Reading a minibinder interface, edit by edit

The target is a DUF7674 domain-containing protein from a Gammaproteobacteria bacterium.

Target sequence: MTLLELYNTCRKRFPELVHKVDEEHKRLWGSVGEEFAYSWFETLAHTLNHEMNHGVDPVELAGLFEYLEETYLTGDEEVKNCIDVGFTESLFWQVPPTKAARYWLLLPNTLKDLYIDFHDTKPA

Starting minibinder: MSEEIEELKEEFDEVTEEVEELSEGGLDKEAKRDIRMAEANAELAEERINNPKLFKIYLDMVKYYVDEIKKEKQ

A model of the two together, with the target as the first chain:
């Protein structure tokens, strides 16, 4: 899997979420496009953090987390690095531990390992 | 075109050297993440050095994260 494929399949799979992320990315960067994959996935993480802070049902995020784990495992080095550095390192930013805990339970082990490898701890 | 590309390559060399210098200090986790984002976009730029449009986009992304690191080190 390539960055272009990641960008396109994510948009087909999660259109409502992608719309939210596109609007925020346009606000910050002025545009959207496959060439902005790293910043787009960073923006995705921040969008999810905002949703977590507003009490979204963890089950609504499970499909995305599973997709990102599968994509990490099957992707090329650019895709792996995008999910690691772009997305996972920014996840749970400004999410209080008491809120983060219920989403952490649903996070796949691959993504948990990436998070702990960088942050040296769990978000909760 | 070729003169514009040479200027972009010089900027790239300067900014990647700056990334290396910034990474040598003590950094909090936010700055370390921005270093990794800068490095990731630098790799994308290197692999697309023969595509001036994409090279410039990734160079501009590296510059962005360098500026963020500088703010974070303040």
């Amino acid at each position: 899997m390539t960055l272009l494929e990641l960008y396109n399949t994510c948009r087909k799979r999660f259109p409502e979420l992608v719309h939210k992320v596109d609007e925020e990315h346009k606000r910050l960067w002025g545009s959207v496009g496959e060439e902005f994959a790293y910043s787009w996935f960073e923006t995705l993480a921040h969008t999810l953090n905002h949703e977590m802070n507003h009490g979204v049902d963890p089950v609504e995020l499970a499909g995305l987390f599973e997709y990102l784990e599968e994509t990490y495992l099957t992707g090329d080095e650019e895709v792996k690095n995008c999910i690691d550095v772009g997305f996972t390192e920014s996840l749970f930013w400004q999410v209080p531990p008491t809120k983060a805990a219920r989403y952490w339970l649903l996070l796949p082990n691959t993504l948990k390992d990436l998070y702990i490898d960088f942050h040296d701890t769990k978000p909760a | 075109m070729s003169e514009e590309i040479e200027e972009l390559k010089e900027e790239f060399d300067e900014v990647t050297e700056e990334v290396e210098e910034l990474s040598e200090g003590g950094l909090d986790k936010e700055a370390k993440r921005d270093i990794r984002m800068a490095e990731a976009n630098a790799e994308l730029a290197e692999e697309r050095i023969n595509n001036p449009k994409l090279f410039k986009i990734y160079l501009d992304m590296v510059k962005y994260y360098v500026d963020e690191i500088k703010k974070e080190k303040q």

All structures and binding effects here are model predictions, and experiments might show something different.

Should we expect Leu44Ile, in the binder's second helix, to leave binding intact or change it? Result: Predicted binding becomes much worse than in the reference, the best design so far, which remains the starting sequence. Leu44 rests against the target's Tyr38, whereas the variant has no reliable bound arrangement. Isoleucine is the same size but branches nearer the backbone, so shape probably matters here.

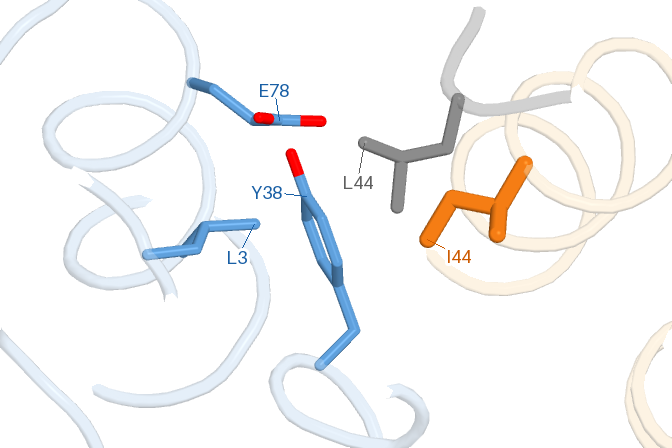
Leu44Ile, with the old side chain in gray, the new one in orange, and target residues Leu3, Tyr38 and Glu78 in blue. Here and below, any dashes link polar atoms that lie close in one sampled model; the description keeps to bonds found in a majority of the models.

How is binding affected by Lys29Arg, in helix 2? Result: Hardly at all in the prediction, and the reference stays. Lysine lies against the target's Phe118 and His119, hydrogen-bonds to the Phe118 backbone and forms a salt bridge with Asp120. Arginine, also long and positive, keeps all this and adds a bond to the His119 backbone, without evident benefit.

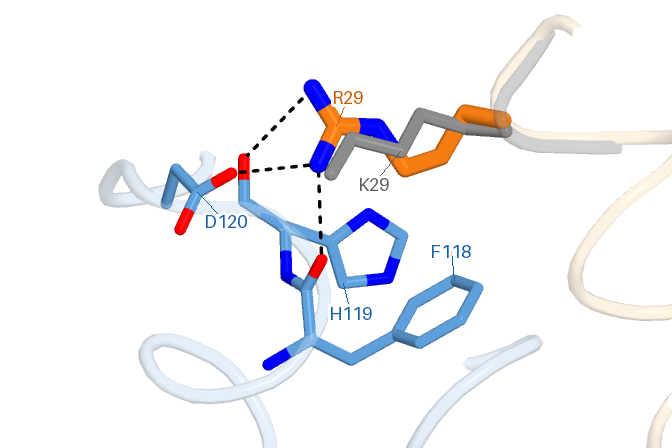
Lys29Arg beside target residues Phe118, His119 and Asp120.

Does the Ile57Lys variant, edited in helix 3, gain or lose affinity? Result: It loses predicted affinity. Ile57 sits against the target's loop residues Glu35 and Phe36. Lysine might seem a good partner for the glutamate, but the variant cannot be placed with confidence, suggesting that nonpolar contact is worth more here.

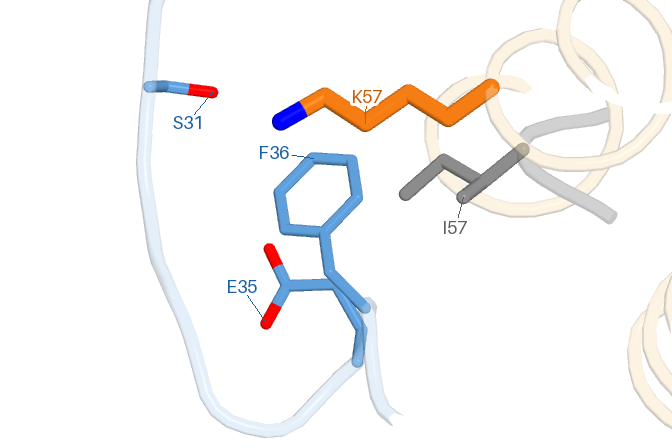
Ile57Lys beside target residues Ser31, Glu35 and Phe36.

Would Met37Phe, in helix 2, count as an affinity-maturing edit? Result: No, it sharply erodes predicted affinity. Methionine fits among the target's Tyr38, Glu42, Val85 and Gly86, and no convincing complex emerges with phenylalanine. A rigid ring may be unable to follow the space that a flexible chain fills.

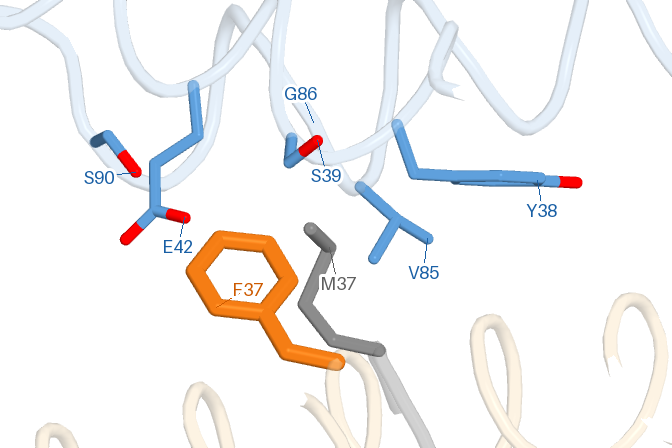
Met37Phe among target residues Tyr38, Glu42, Val85 and Gly86.

Is the variant with Leu44Asn in helix 2 and Tyr65Thr in helix 3 a poorer binder than the reference? Result: Yes, it is predicted to be far poorer. The edits replace the leucine touching the target's Tyr38 and the tyrosine hydrogen-bonded to its Glu42, and the binder's placement becomes uncertain. Asparagine may be too polar or threonine too short, but their effects cannot be separated.

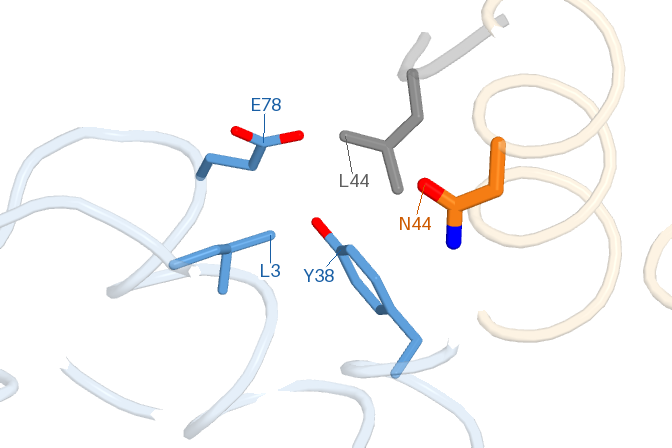
Leu44Asn beside target residues Leu3, Tyr38 and Glu78.

Should we expect Lys32Leu with Arg36Leu, both in helix 2, to leave binding intact or change it? Result: They change predicted binding for the worse. Both original residues touch the target's Phe118, and Arg36 also contacts its Val85 and forms salt bridges with Asp84 and Glu89. The variant has no dependable bound structure. Leucine cannot pair with those acids, a plausible cause, though either edit could contribute.

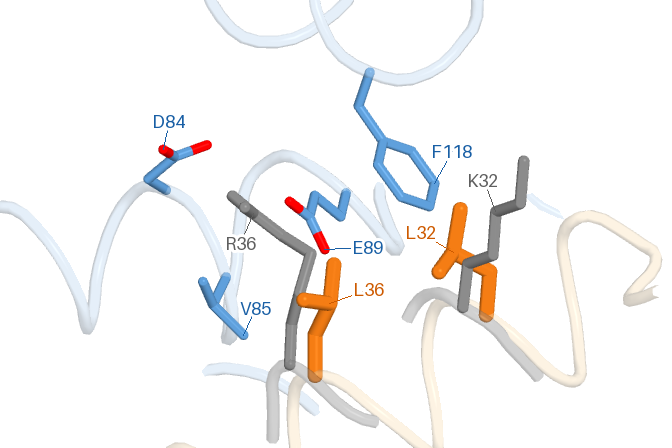
Arg36Leu and Lys32Leu with target residues Asp84, Val85, Glu89 and Phe118.

How is binding affected by Glu30Asn with Arg33Trp, in helix 2? Result: Negatively, according to the prediction. Glu30 only grazes the target's Trp93, while Arg33 pairs with its Glu42, hydrogen-bonds to Ser90 and leans on Glu89 and Phe118. Swapping that well-connected charge for a bulky ring seems the likelier cause, but the edits come together and the variant's position is unresolved.

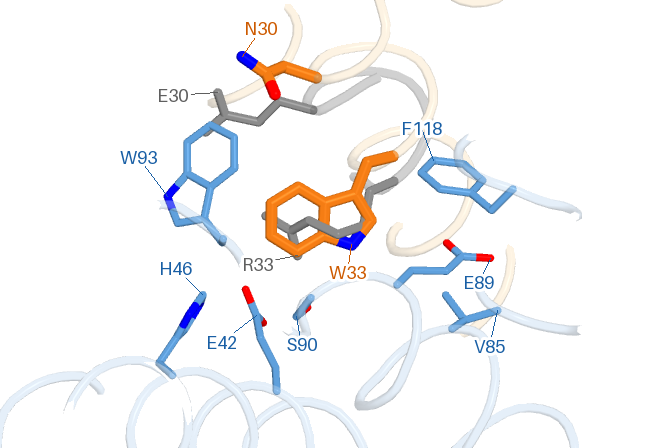
Arg33Trp and Glu30Asn with target residues Glu42, Glu89, Ser90, Trp93 and Phe118.

Does the Leu44Val variant gain or lose affinity? Result: It loses modelled affinity. With valine replacing the leucine that meets the target's Tyr38, the binder finds no clear seat. Valine and isoleucine both branch close to the backbone, which may suit this helical site poorly. The contacts do not explain why valine costs less.

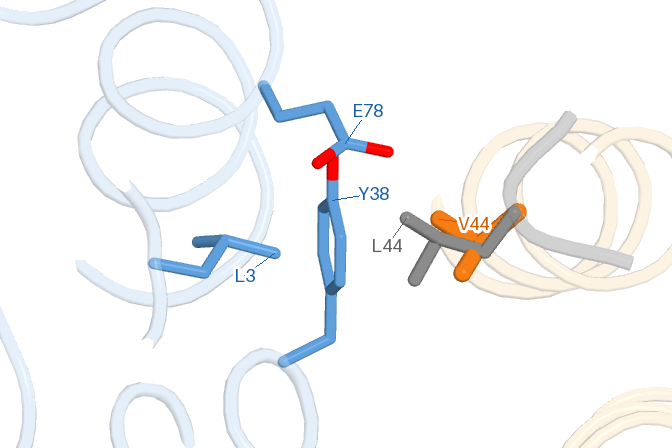
Leu44Val beside target residues Leu3, Tyr38 and Glu78.

Would Lys29Ile count as an affinity-maturing edit? Result: Yes, predicted affinity improves, and this variant becomes the reference. Isoleucine gives up the salt bridge to the target's Asp120 and the backbone hydrogen bond, yet still lies against Phe118 and His119. The binder's Arg33 also gains contact with the target's Trp93. This aromatic patch seems to prefer a compact nonpolar partner to lysine or arginine, whose polar bonds must compete with water.

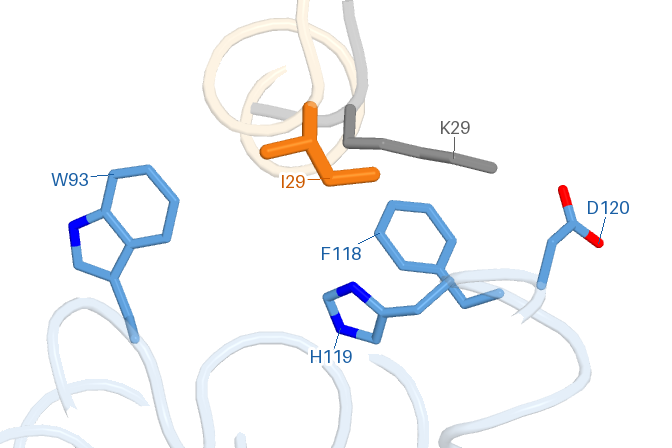
Lys29Ile with target residues Trp93, Phe118, His119 and Asp120.

Is the Ala40Met variant, edited in helix 2, a poorer binder than the reference? Result: Yes, its computed binding is far poorer. Alanine touches only the target's Tyr38, while methionine also reaches Asn81 and Val85. The added contacts do not account for the loss, though a long side chain may crowd a place where the helices approach closely.

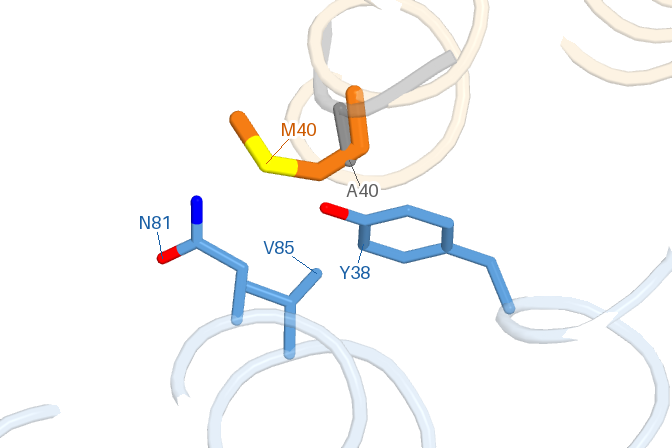
Ala40Met among target residues Tyr38, Asn81 and Val85.

Should we expect Met37Phe to leave binding intact or change it, now that the binder carries Ile29? Result: It makes predicted binding much worse. This time the ring can be placed, keeping methionine's contacts with the target's Tyr38, Glu42 and Val85 and adding Gly86. However, the binder's Arg33 leaves the target's Trp93, and binder Asp34 parts from the like-charged Glu42. The ring may shift the helix, at a cost that outweighs any eased repulsion.

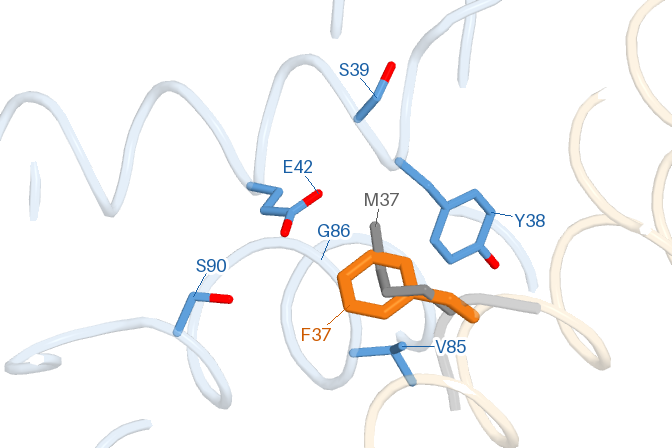
Met37Phe among target residues Tyr38, Glu42, Val85 and Gly86.

How is binding affected by Glu30Arg with Arg36Ile? Result: Negatively, with a large predicted loss. In the reference, Glu30 rests on the target's Trp93 and Arg36 bridges its Asp84 and Glu89. The variant yields no trustworthy complex. Both variants lacking Arg36 fare worse, which points toward those salt bridges, although each carries a second edit.

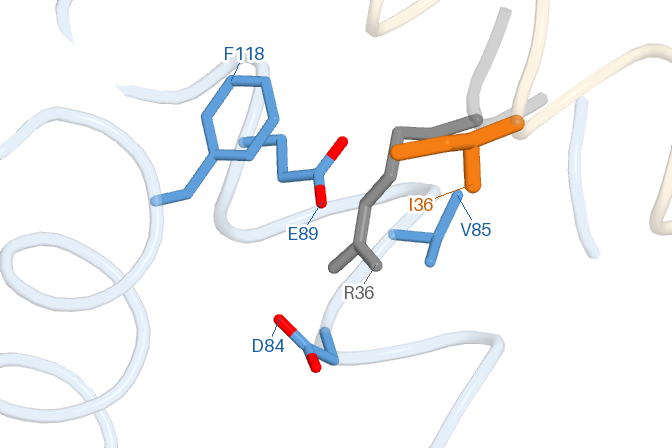
Arg36Ile with target residues Asp84, Val85, Glu89 and Phe118.

Does the Tyr64Met variant, edited in helix 3, gain or lose affinity? Result: It gains a great deal of predicted affinity, and Met64 joins Ile29 in the reference. Like tyrosine, methionine lies against the target's Trp29, but now the binder's Tyr65 reaches that ring too. Binder Glu47 also no longer sits near the target's negative Glu78. The slimmer, flexible side chain perhaps lets the binder settle more comfortably around the tryptophan.

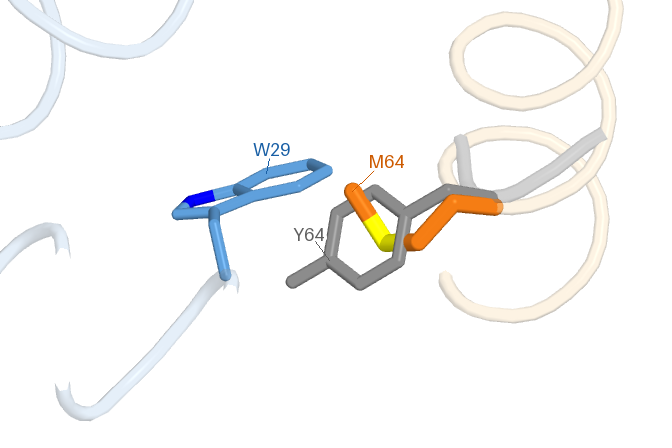
Tyr64Met beside target residue Trp29.

Would Ile29Thr with Leu44Asn count as an affinity-maturing pair? Result: No, expected affinity falls steeply. In the reference, Ile29 meets the target's Trp93, Phe118 and His119, and Leu44 meets its Tyr38 and Glu78. With both made smaller and more polar, the binding geometry is uncertain. Helix 2 probably loses nonpolar grip, though neither edit can be blamed alone.

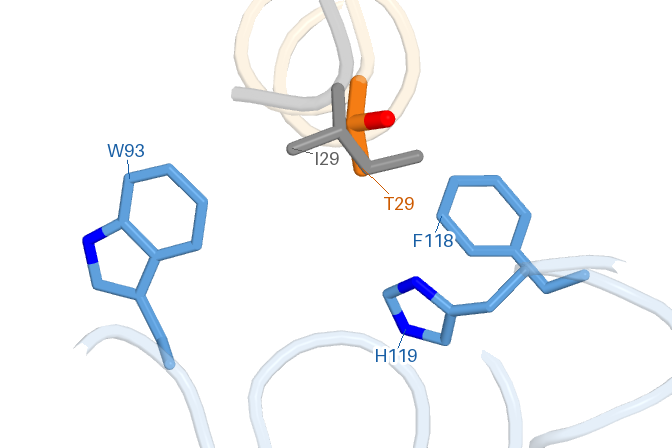
Ile29Thr with target residues Trp93, Phe118 and His119.

Is the variant with Arg33Gln in helix 2 and Tyr58Trp in helix 3 a poorer binder than the reference? Result: Yes, by a wide predicted margin. Arg33 lies along the target's Glu89, Trp93 and Phe118, while binder Tyr58 touches the target's Glu35 and hydrogen-bonds to its backbone. Glutamine lacks the charge, and the larger tryptophan lacks the hydroxyl. Either could matter, and the variant cannot be positioned reliably.

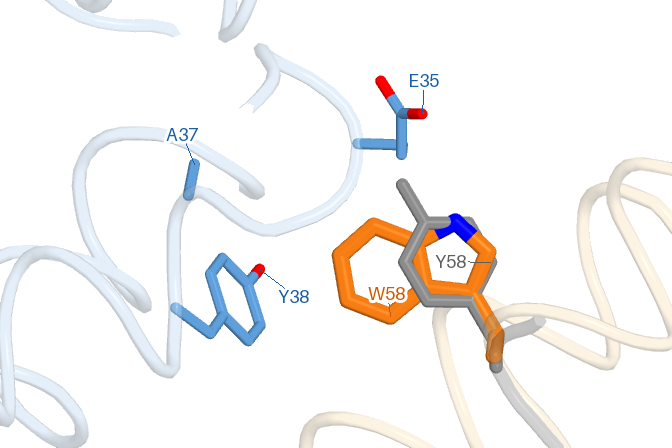
Tyr58Trp, with the variant laid onto the earlier design's pose, beside target residues Glu35, Ala37 and Tyr38.

Should we expect Asn41Val in helix 2 with Met61Gln in helix 3 to leave binding intact or change it? Result: They change predicted binding for the better, and both are kept. Asn41 only brushes the target's Tyr38, whereas valine sits against it. Glutamine preserves methionine's contacts with the target's Trp29 and Phe36 and hydrogen-bonds to the Glu35 backbone, as binder Tyr58 stops doing so. Binder Leu44 also reaches the target's Leu3. The gain could come from either edit or both.

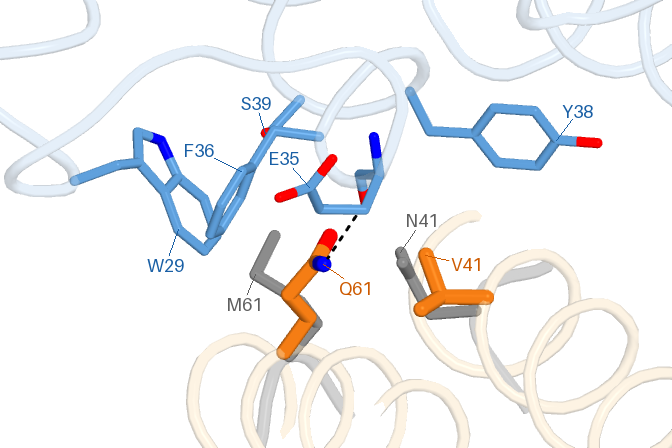
Met61Gln and Asn41Val with target residues Trp29, Glu35, Phe36 and Tyr38.

The best design overall carries Lys29Ile, Asn41Val, Met61Gln and Tyr64Met. It is predicted to bind far better than the start, with a confidently modelled interface.

Final sequence: MSEEIEELKEEFDEVTEEVEELSEGGLDIEAKRDIRMAEAVAELAEERINNPKLFKIYLDQVKMYVDEIKKEKQ

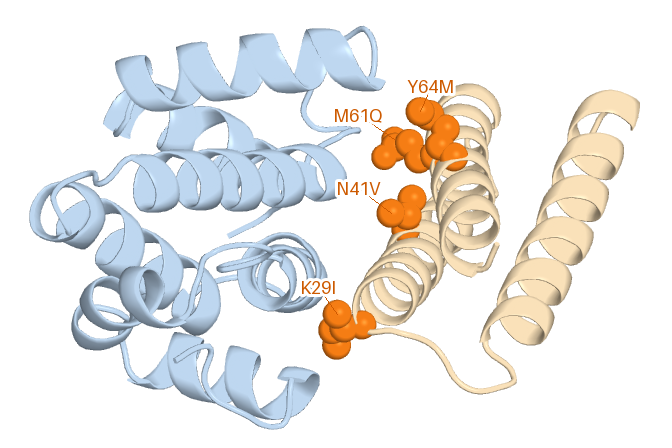
The whole final complex, with the target in pale blue, the binder in pale orange and the side chains that differ from the start as orange spheres.

Against this target, the predictions favor well-fitted nonpolar side chains on its aromatic residues. In binder helix 2, that means isoleucine at 29 for the target's Trp93, Phe118 and His119, and flexible Met37, small Ala40 and Leu44 around its Tyr38. In helix 3, it means Met64 on the target's Trp29 and Ile57 against the Glu35 loop.

On the weaker evidence of paired edits, they also favor valine at binder position 41, arginines at 33 and 36 facing the target's Glu89 and Asp84, and tyrosine at 58. Binder Gln61 and Tyr65 supply hydrogen bonds to the target's Glu35 backbone and Glu42, respectively.

The predictions disfavor a ring at binder position 37, bulk at 40, branching near the backbone at 44 and lysine at 57. Extra contacts alone do not ensure better modelled binding, and the fit of each side chain appears to count for more.